Student: The target is a PRC-barrel domain-containing protein from Brachybacterium, possibly just one domain of it. Where does this 64-residue minibinder sit on it?

Target: MTRRIPAPQHVLELSGATVHGSDGEHVGRVRDIYLHDATGELAAITVSVGRLRGRTVLLPAVAIAPGALTELFDTPSQALTLVVDAAAARAGAAPPDTAHADPQTLRMAARALGIEDAPV

Starting binder: HVEILYRERLVPPAPPGVHLEIFILVVRYRGRRYLVIIDRYRDENDSQLKIRVREVRSVEEALQ

In silico complex, binder last:
Amino acid sequence: MTRRIPAPQHVLELSGATVHGSDGEHVGRVRDIYLHDATGELAAITVSVGRLRGRTVLLPAVAIAPGALTELFDTPSQALTLVVDAAAARAGAAPPDTAHADPQTLRMAARALGIEDAPV
Amino acid sequence: HVEILYRERLVPPAPPGVHLEIFILVVRYRGRRYLVIIDRYRDENDSQLKIRVREVRSVEEALQ
């Protein structure tokens, strides 16, 4: 299982993808993609939540279900599934004002989703 | 799956501390051509990139 975005088509397929919580409920659509420059690994996405408000939430890569990126890239119409339910995702942290989601920002975003540090 | 047919890179003025690149692409995907505009942001002090695909539209529709 990988959280890497190795090819340009993967950026295009991830951008605008429909996002569902672990419960199958709709969260929103992917807007921004943060990549670690040195590795190309996915650091986070932002998701536009709801049609009635222009609210955006920051979802660290750990929030994406194992294998979900692979499934999306294999079947681009498929929704990107999270490891948290849609309500938790909608209540997630706001993205930073900058072009950088530093490690503390990503940890706080994960905690806002109810995701604890590093399972083993 | 994606063939890049044309690529242009623009570096417009940006607020202090931010480097912005705009990529204007024409790509072929599953037999159709698309115009794609991608914004790529870098904070000058960071090792991260923020990418936003701003527009995807069919080239055939754009010619109408």

Tutor: Along the target strand from Arg31 to His36. The binder's fourth strand pairs with it, making backbone hydrogen bonds to target Ile33, Leu35 and the adjoining Asp37. The site also includes a helix carrying Gln9, Val11, Leu12 and Glu13, and a loop carrying Ala99, His100 and Ala101. Every structure and binding effect we discuss is computed, not measured. Each mutant is compared with the baseline, meaning the best design so far.

Student: Is valine in place of binder Arg52 likely to hurt the interaction?

Tutor: Yes, it is predicted to hurt. Arg52, on the fourth strand, forms a salt bridge with target Asp32 and lies against target Arg31 despite their like charges. With valine, the binder cannot be placed reliably. A short, uncharged side chain cannot make that bridge, which may be the reason. Arginine stays.

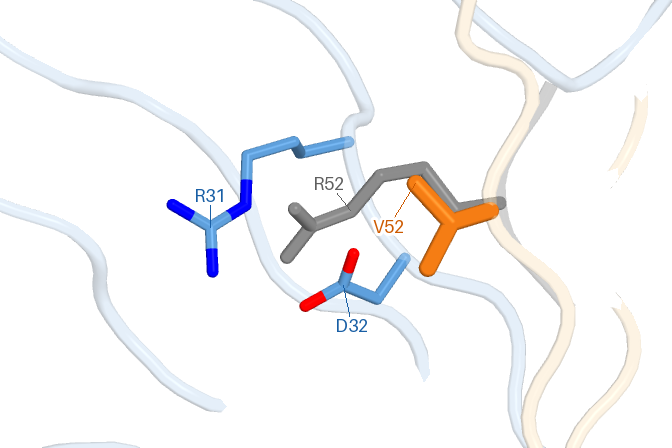
Valine in place of Arg52 near target Arg31 and Asp32, with the old side chain gray, the new one orange and target residues blue. These views use one predicted model apiece and draw its polar contacts as dashes; some don't hold up in repeat predictions, and the text doesn't count them.

Student: Would valine in place of Leu49, with tyrosine in place of Ile51, tighten or loosen the binder's grip?

Tutor: Neither, in the prediction. Both fourth-strand positions keep their backbone bonds. Val49 leans on target Leu35 instead of Asp37, and Tyr51 reaches target Val11 as well as Leu35. Elsewhere the binder gains some packing, but its Asp46 loses a hydrogen bond to target His100. Gains and losses may cancel, and neither swap is kept.

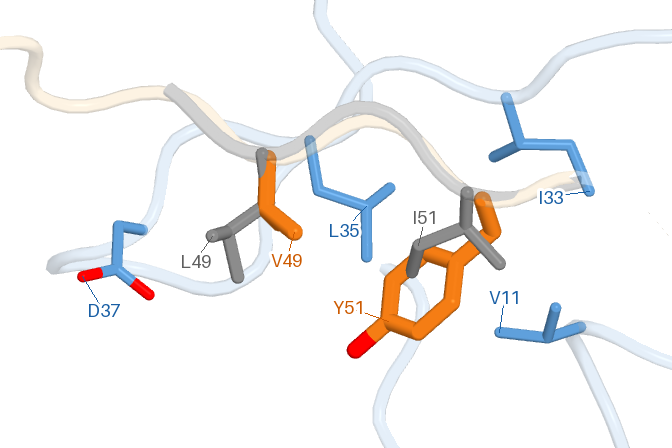
Valine in place of Leu49 and tyrosine in place of Ile51, with target Val11, Ile33, Leu35 and Asp37.

Student: Does methionine in place of Ile51 make the binder stick better?

Tutor: No, predicted binding gets worse. Ile51 rests on target Leu35 while its backbone pairs with target Ile33; the mutant has no dependable docking arrangement. Since tyrosine is tolerated here alongside Val49, size alone seems an unlikely cause. Methionine's flexibility may support the strand less well.

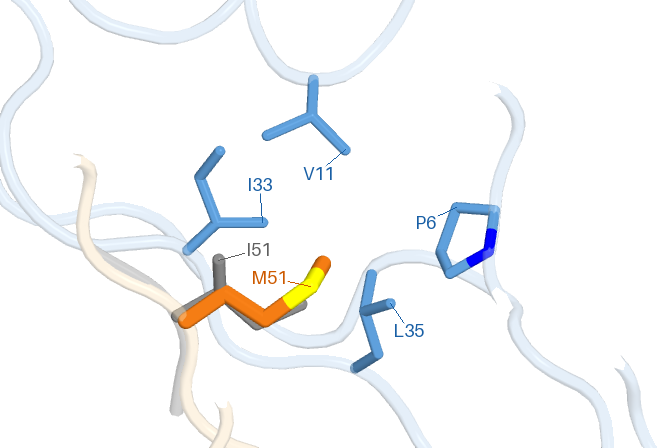
Methionine in place of Ile51, with target Pro6, Val11, Ile33 and Leu35.

Student: Judge the mutant with leucine in place of binder Tyr29: does binding drop?

Tutor: No, it is expected to hold steady. Tyr29, on the second strand, hydrogen-bonds to target Glu13, whereas leucine makes no lasting contact. That bond apparently adds little in this design. The starting binder is still the baseline.

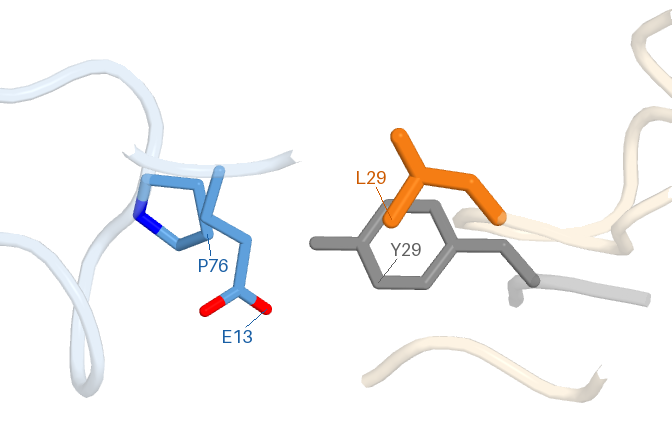
Leucine in place of Tyr29, with target Glu13 and Pro76.

Student: Does glutamate in place of binder Asp46 make the association less stable?

Tutor: No, the modelled association becomes far more stable. This fourth-strand residue still lies against target His100, though it loses aspartate's hydrogen bond to it. Binder Asp43 now meets target Ala99 and hydrogen-bonds to its backbone, while binder Ile38 takes over from Val36 against target Leu12. The same charge on a longer side chain may let its neighbors settle against the target loop. This mutant becomes the baseline.

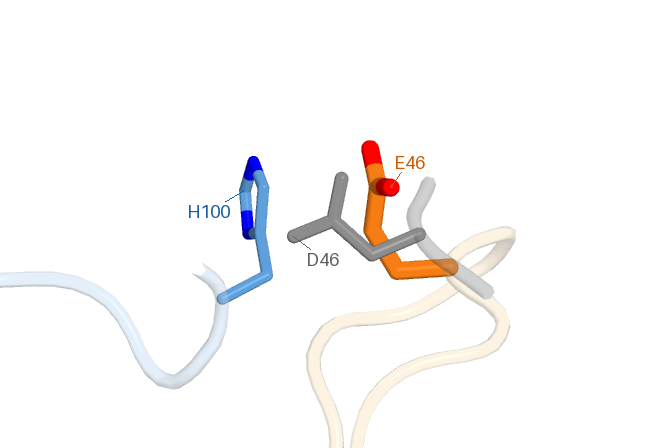
Glutamate in place of Asp46, beside target His100.

Student: Is isoleucine in place of Val2, together with threonine in place of Glu46, likely to hurt the binder's interaction?

Tutor: Yes, the predicted damage is large. Binder position 2, in a loop, shifts from target Gln9 to Leu12. Thr46 still touches target His100, but binder Asp43 loses target Ala99, and binder Gln48 loses target His36. Shortening residue 46 may disturb the fit, although the swaps cannot be judged separately. Both are dropped.

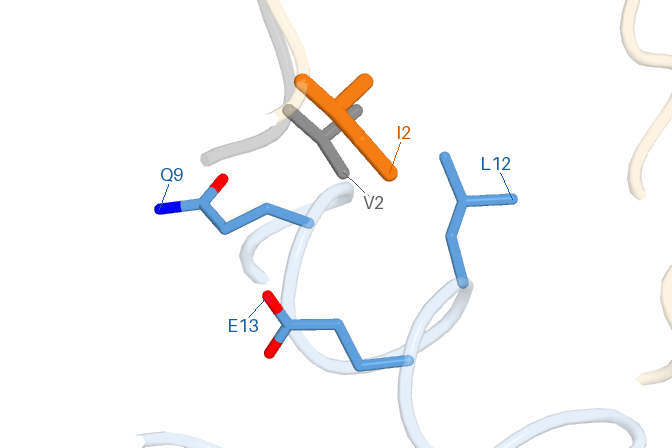
Isoleucine in place of Val2, with target Gln9, Leu12 and Glu13.

Student: Would asparagine in place of binder Asp43 tighten or loosen the grip?

Tutor: Loosen it, according to the prediction. From the third strand, Asp43 hydrogen-bonds to target His100 and the backbone of Ala99. Asparagine only grazes that loop, and binder Gln48 leaves target His36. The two side chains are similar in size, so the charged carboxylate is probably the better hydrogen-bond acceptor here.

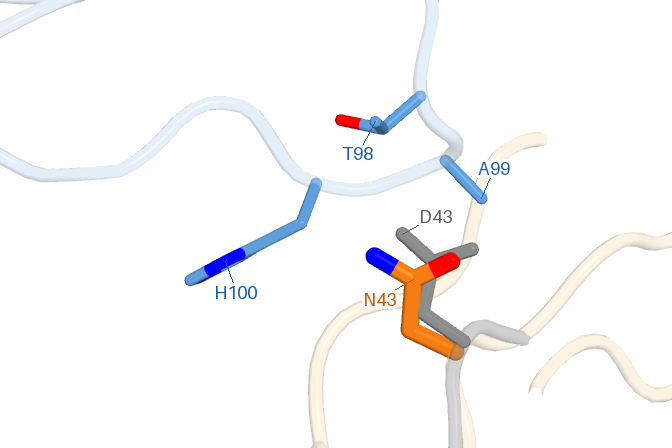
Asparagine in place of Asp43, with target Thr98, Ala99 and His100.

Student: Does methionine in place of Leu49 make the binder stick better?

Tutor: No, computed binding stays roughly where it was. Methionine keeps both the backbone bond to target Leu35 and the contact with target Asp37. This position may work mostly through its backbone. Leucine stays.

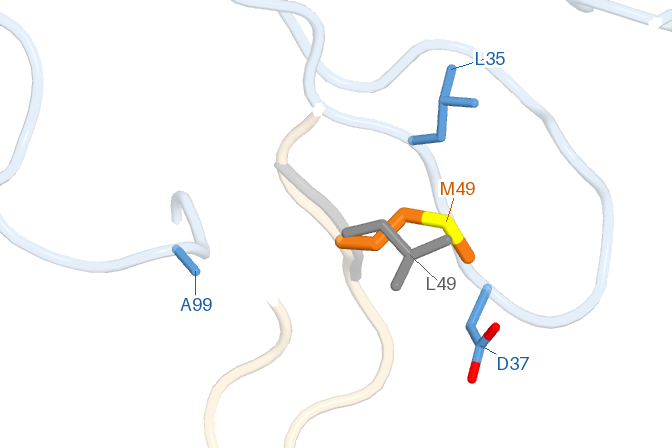
Methionine in place of Leu49, with target Leu35, Asp37 and Ala99.

Student: Judge lysine in place of binder Ser47: does binding drop?

Tutor: Yes, it is predicted to drop. The fourth-strand backbone still bonds to target Asp37, but lysine gains no salt bridge with that acid. Meanwhile binder Asp43 loses its bond to target Ala99, and binder Gln48 its contact with target His36. The longer side chain may unsettle its neighbors.

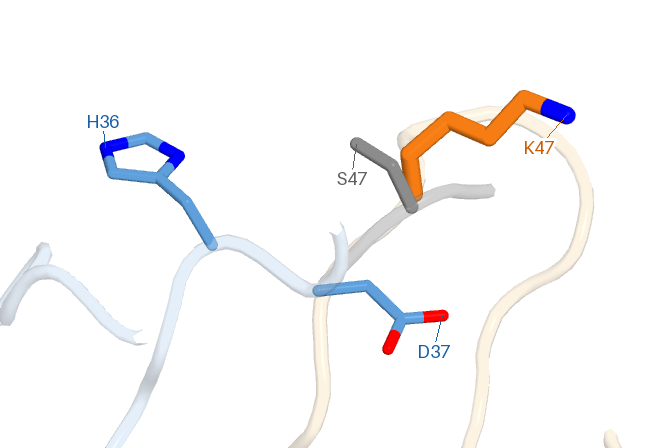
Lysine in place of Ser47, beside target His36 and Asp37.

Student: Do leucine in place of Asp43 and phenylalanine in place of Leu49 make the binder's association less stable?

Tutor: Yes, far less stable in the model. Leu43 touches target His100, but its side chain cannot make aspartate's hydrogen bonds. Phe49 keeps the old contacts and adds packing against target Leu35, while binder Gln48 gains target Tyr34. Given the asparagine result, losing Asp43 is a plausible cause, though phenylalanine may contribute.

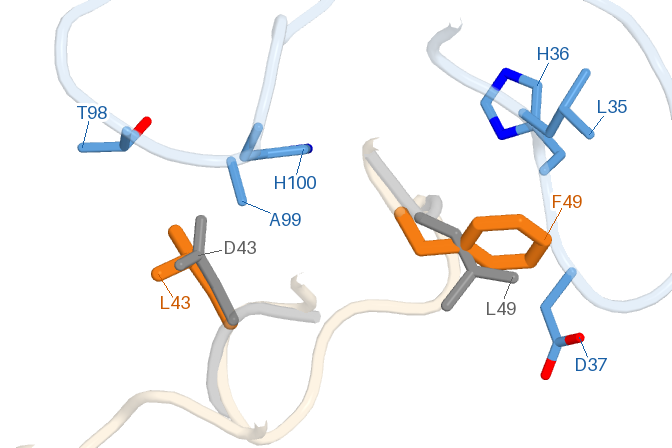
Leucine in place of Asp43 and phenylalanine in place of Leu49, with target Leu35, Asp37, Ala99 and His100.

Student: Are tyrosine in place of Arg42 and arginine in place of Ile51 likely to hurt the binder's interaction?

Tutor: Yes, they are predicted to hurt it badly. In the baseline, third-strand Arg42 forms a salt bridge with target Asp37, and Ile51 nestles against target Val11 and Leu35. The mutant's placement is too uncertain to read contacts from. Removing the bridge or pushing a charge into a hydrophobic patch could each be costly.

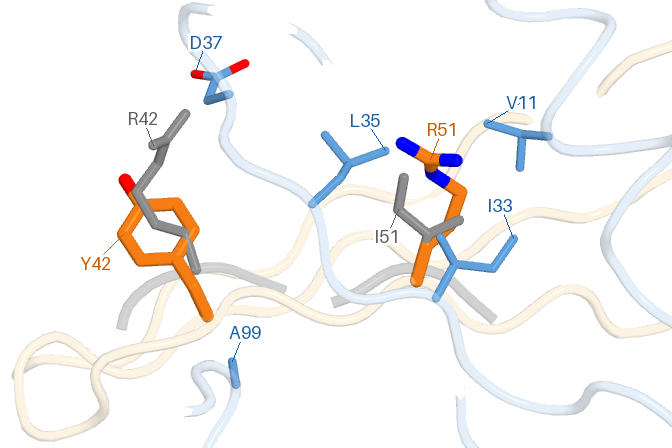
Tyrosine in place of Arg42 and arginine in place of Ile51, laid onto the baseline's pose, with target Val11, Ile33, Leu35 and Asp37.

Student: Would serine in place of binder Glu46 tighten or loosen the grip?

Tutor: The predicted grip loosens. Both residues sit against target His100, so the contacts do not explain the difference. Glutamate's reach or charge may matter.

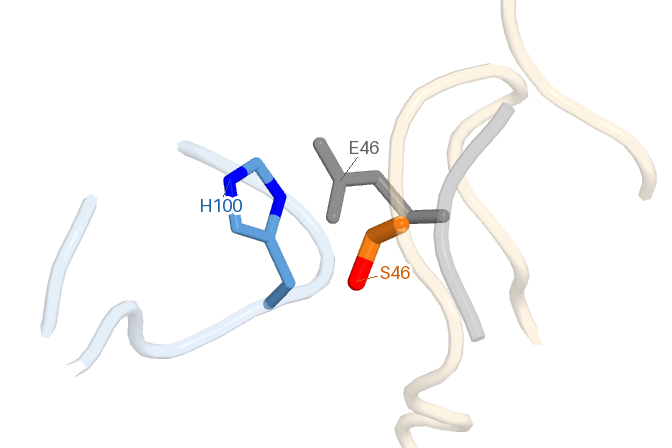
Serine in place of Glu46, beside target His100.

Student: Does asparagine in place of Glu46 make the binder stick better?

Tutor: No, computed binding is far worse. Asparagine adds a hydrogen bond to target His100, yet binder Asp43 loses its bond to target Ala99 and its packing against that loop. Aspartate at position 46 also bonds to His100 and also trails glutamate by far, suggesting that the surrounding fit matters more than this bond.

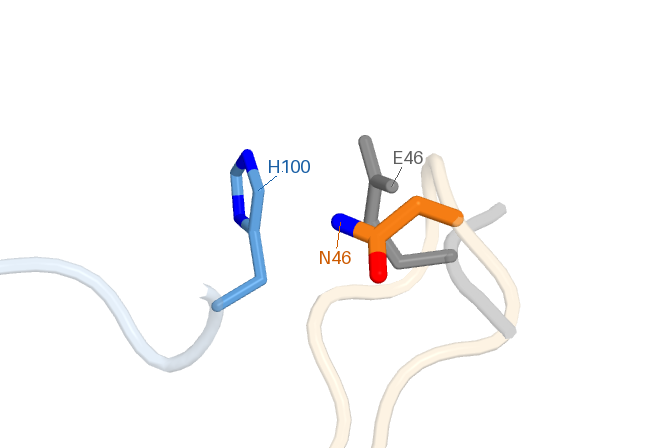
Asparagine in place of Glu46, beside target His100.

Student: Judge lysine in place of binder Arg52: does binding drop?

Tutor: Yes, predicted binding drops steeply. Lysine only brushes target Asp32, without arginine's salt bridge or its contact with target Arg31. Positive charge alone seems insufficient. Arginine's flat guanidinium group can pair with a carboxylate and lie against another arginine, a combination neither lysine nor valine offers.

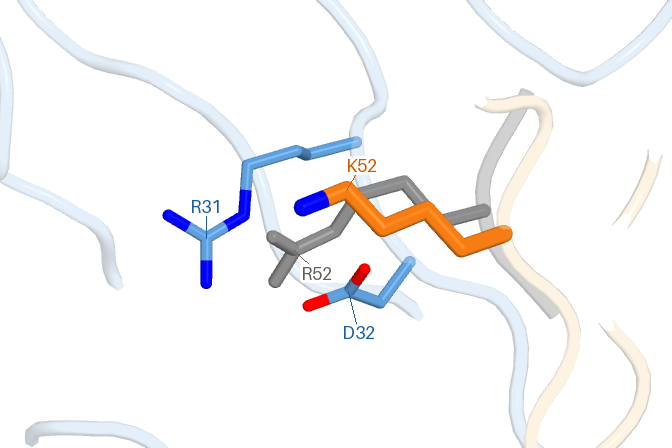
Lysine in place of Arg52, with target Arg31 and Asp32.

Student: Does methionine in place of binder Ile38 make the association less stable?

Tutor: No, modelled stability is about the same. Either hydrophobic side chain reaches target Leu12 from the third strand, which probably explains the tolerance, although binder Arg52 slips off target Arg31. The baseline still carries only the Glu46 swap.

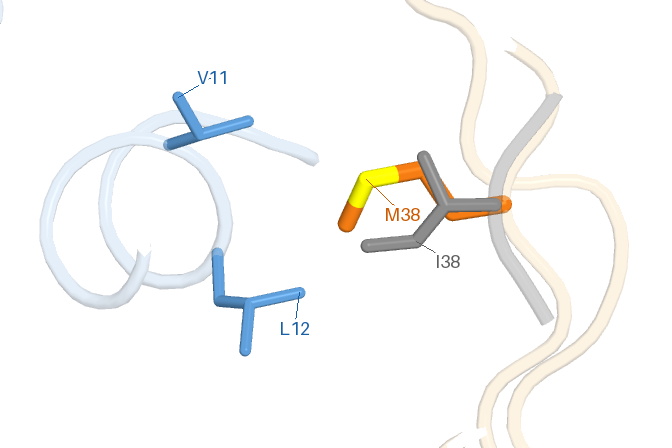
Methionine in place of Ile38, with target Val11 and Leu12.

Student: Are isoleucine in place of Leu20 and glutamine in place of Lys50 likely to hurt the binder's interaction?

Tutor: No, they are predicted to help greatly. Position 20, on the second strand, has no persistent target contact before or after. On the fourth strand, Lys50 rests against target Asp32, Tyr34 and Ala99, whereas glutamine hydrogen-bonds to Asp32 and Tyr34 and still touches Ala99. An amide both donates and accepts hydrogen bonds, which may suit this spot, but neither swap is tested alone.

Binder Tyr29 also settles against target Gln9 and Leu12 and bonds to Glu13. The binder gives up Ile38's contact with target Leu12, Arg42's bridge to target Asp37 and Asp43's bond to target Ala99, so these appear dispensable here. Both swaps join the baseline.

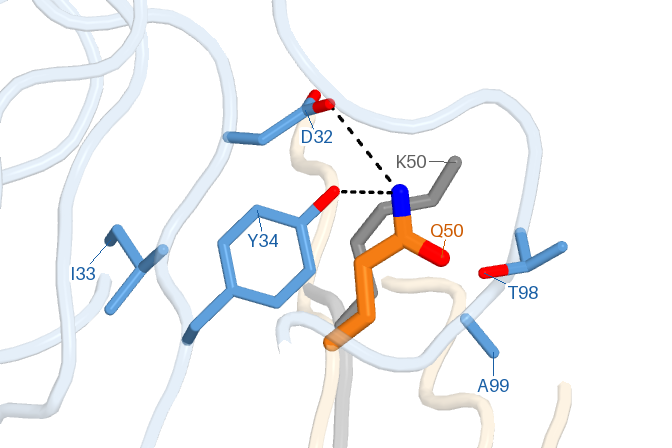
Glutamine in place of Lys50, with target Asp32, Tyr34 and Ala99.

Student: Would lysine in place of binder Arg30 tighten or loosen the grip?

Tutor: Neither, going by the prediction. This loop arginine has no stable contact in the baseline, and lysine merely skims target Glu13. The position is probably too peripheral for such a mild swap to matter. Arginine stays.

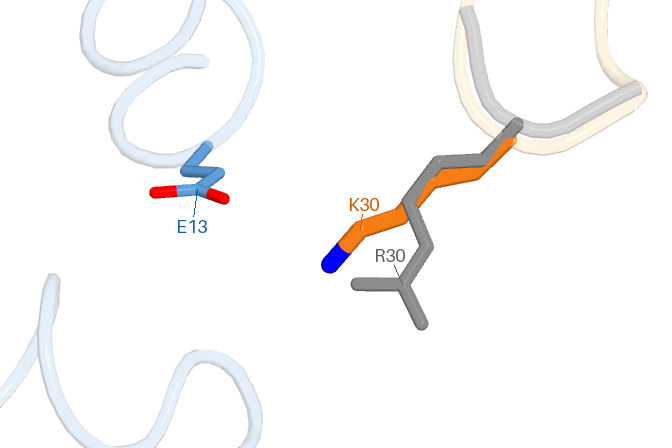
Lysine in place of Arg30, near target Glu13.

Student: Does histidine in place of Asp39 make the binder stick better?

Tutor: Yes, predicted binding improves. On the third strand, aspartate hardly reaches target Ala99, while histidine rests against it. A ring plausibly covers alanine's methyl group better than a small charged side chain does. This swap is kept.

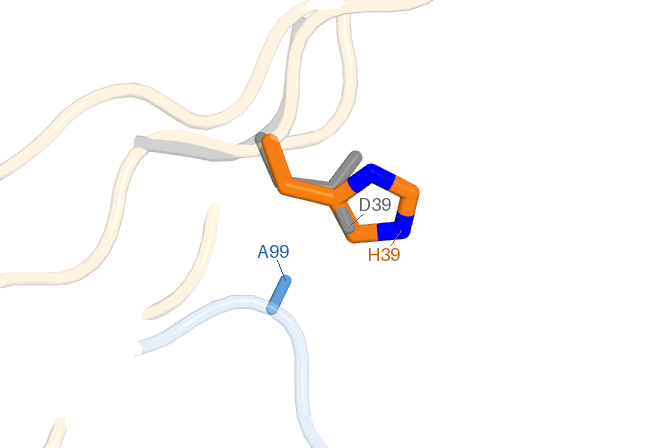
Histidine in place of Asp39, beside target Ala99.

Student: Which design comes out best overall?

Tutor: The one carrying Ile20, His39, Glu46 and Gln50. Its predicted binding is far better than the starting binder's, and its interface is modelled with confidence.

Final binder: HVEILYRERLVPPAPPGVHIEIFILVVRYRGRRYLVIIHRYRDENESQLQIRVREVRSVEEALQ

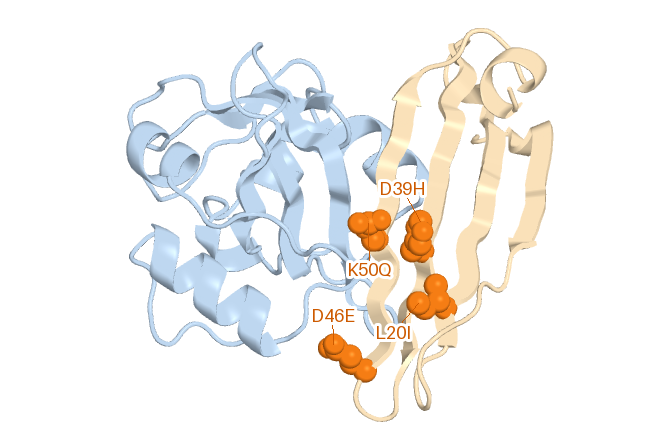
The whole final complex, with the target pale blue, the binder pale orange and side chains that differ from the start as orange spheres.

Student: What does this target want from a binder?

Tutor: The predictions favor a strand whose positions 47, 49 and 51 pair with the backbone of target Asp37, Leu35 and Ile33. Along it, serine does better than lysine at 47, position 49 accepts leucine or methionine, and isoleucine at 51 suits target Val11 and Leu35. Position 52 calls for arginine, facing target Asp32.

Toward the target's Ala99 and His100, they favor glutamate at binder position 46 and histidine at 39. Glutamine at 50, bonding to target Tyr34, is favored in company with Ile20. Aspartate at 43 beats asparagine, though it has no steady contact in the final complex. Swaps at binder positions 29, 30 and 38, near the target helix, change little in the designs where they appear.

The predictions argue against shorter side chains at 46, methionine or probably a charge at 51, and treating lysine as a stand-in for arginine at 52.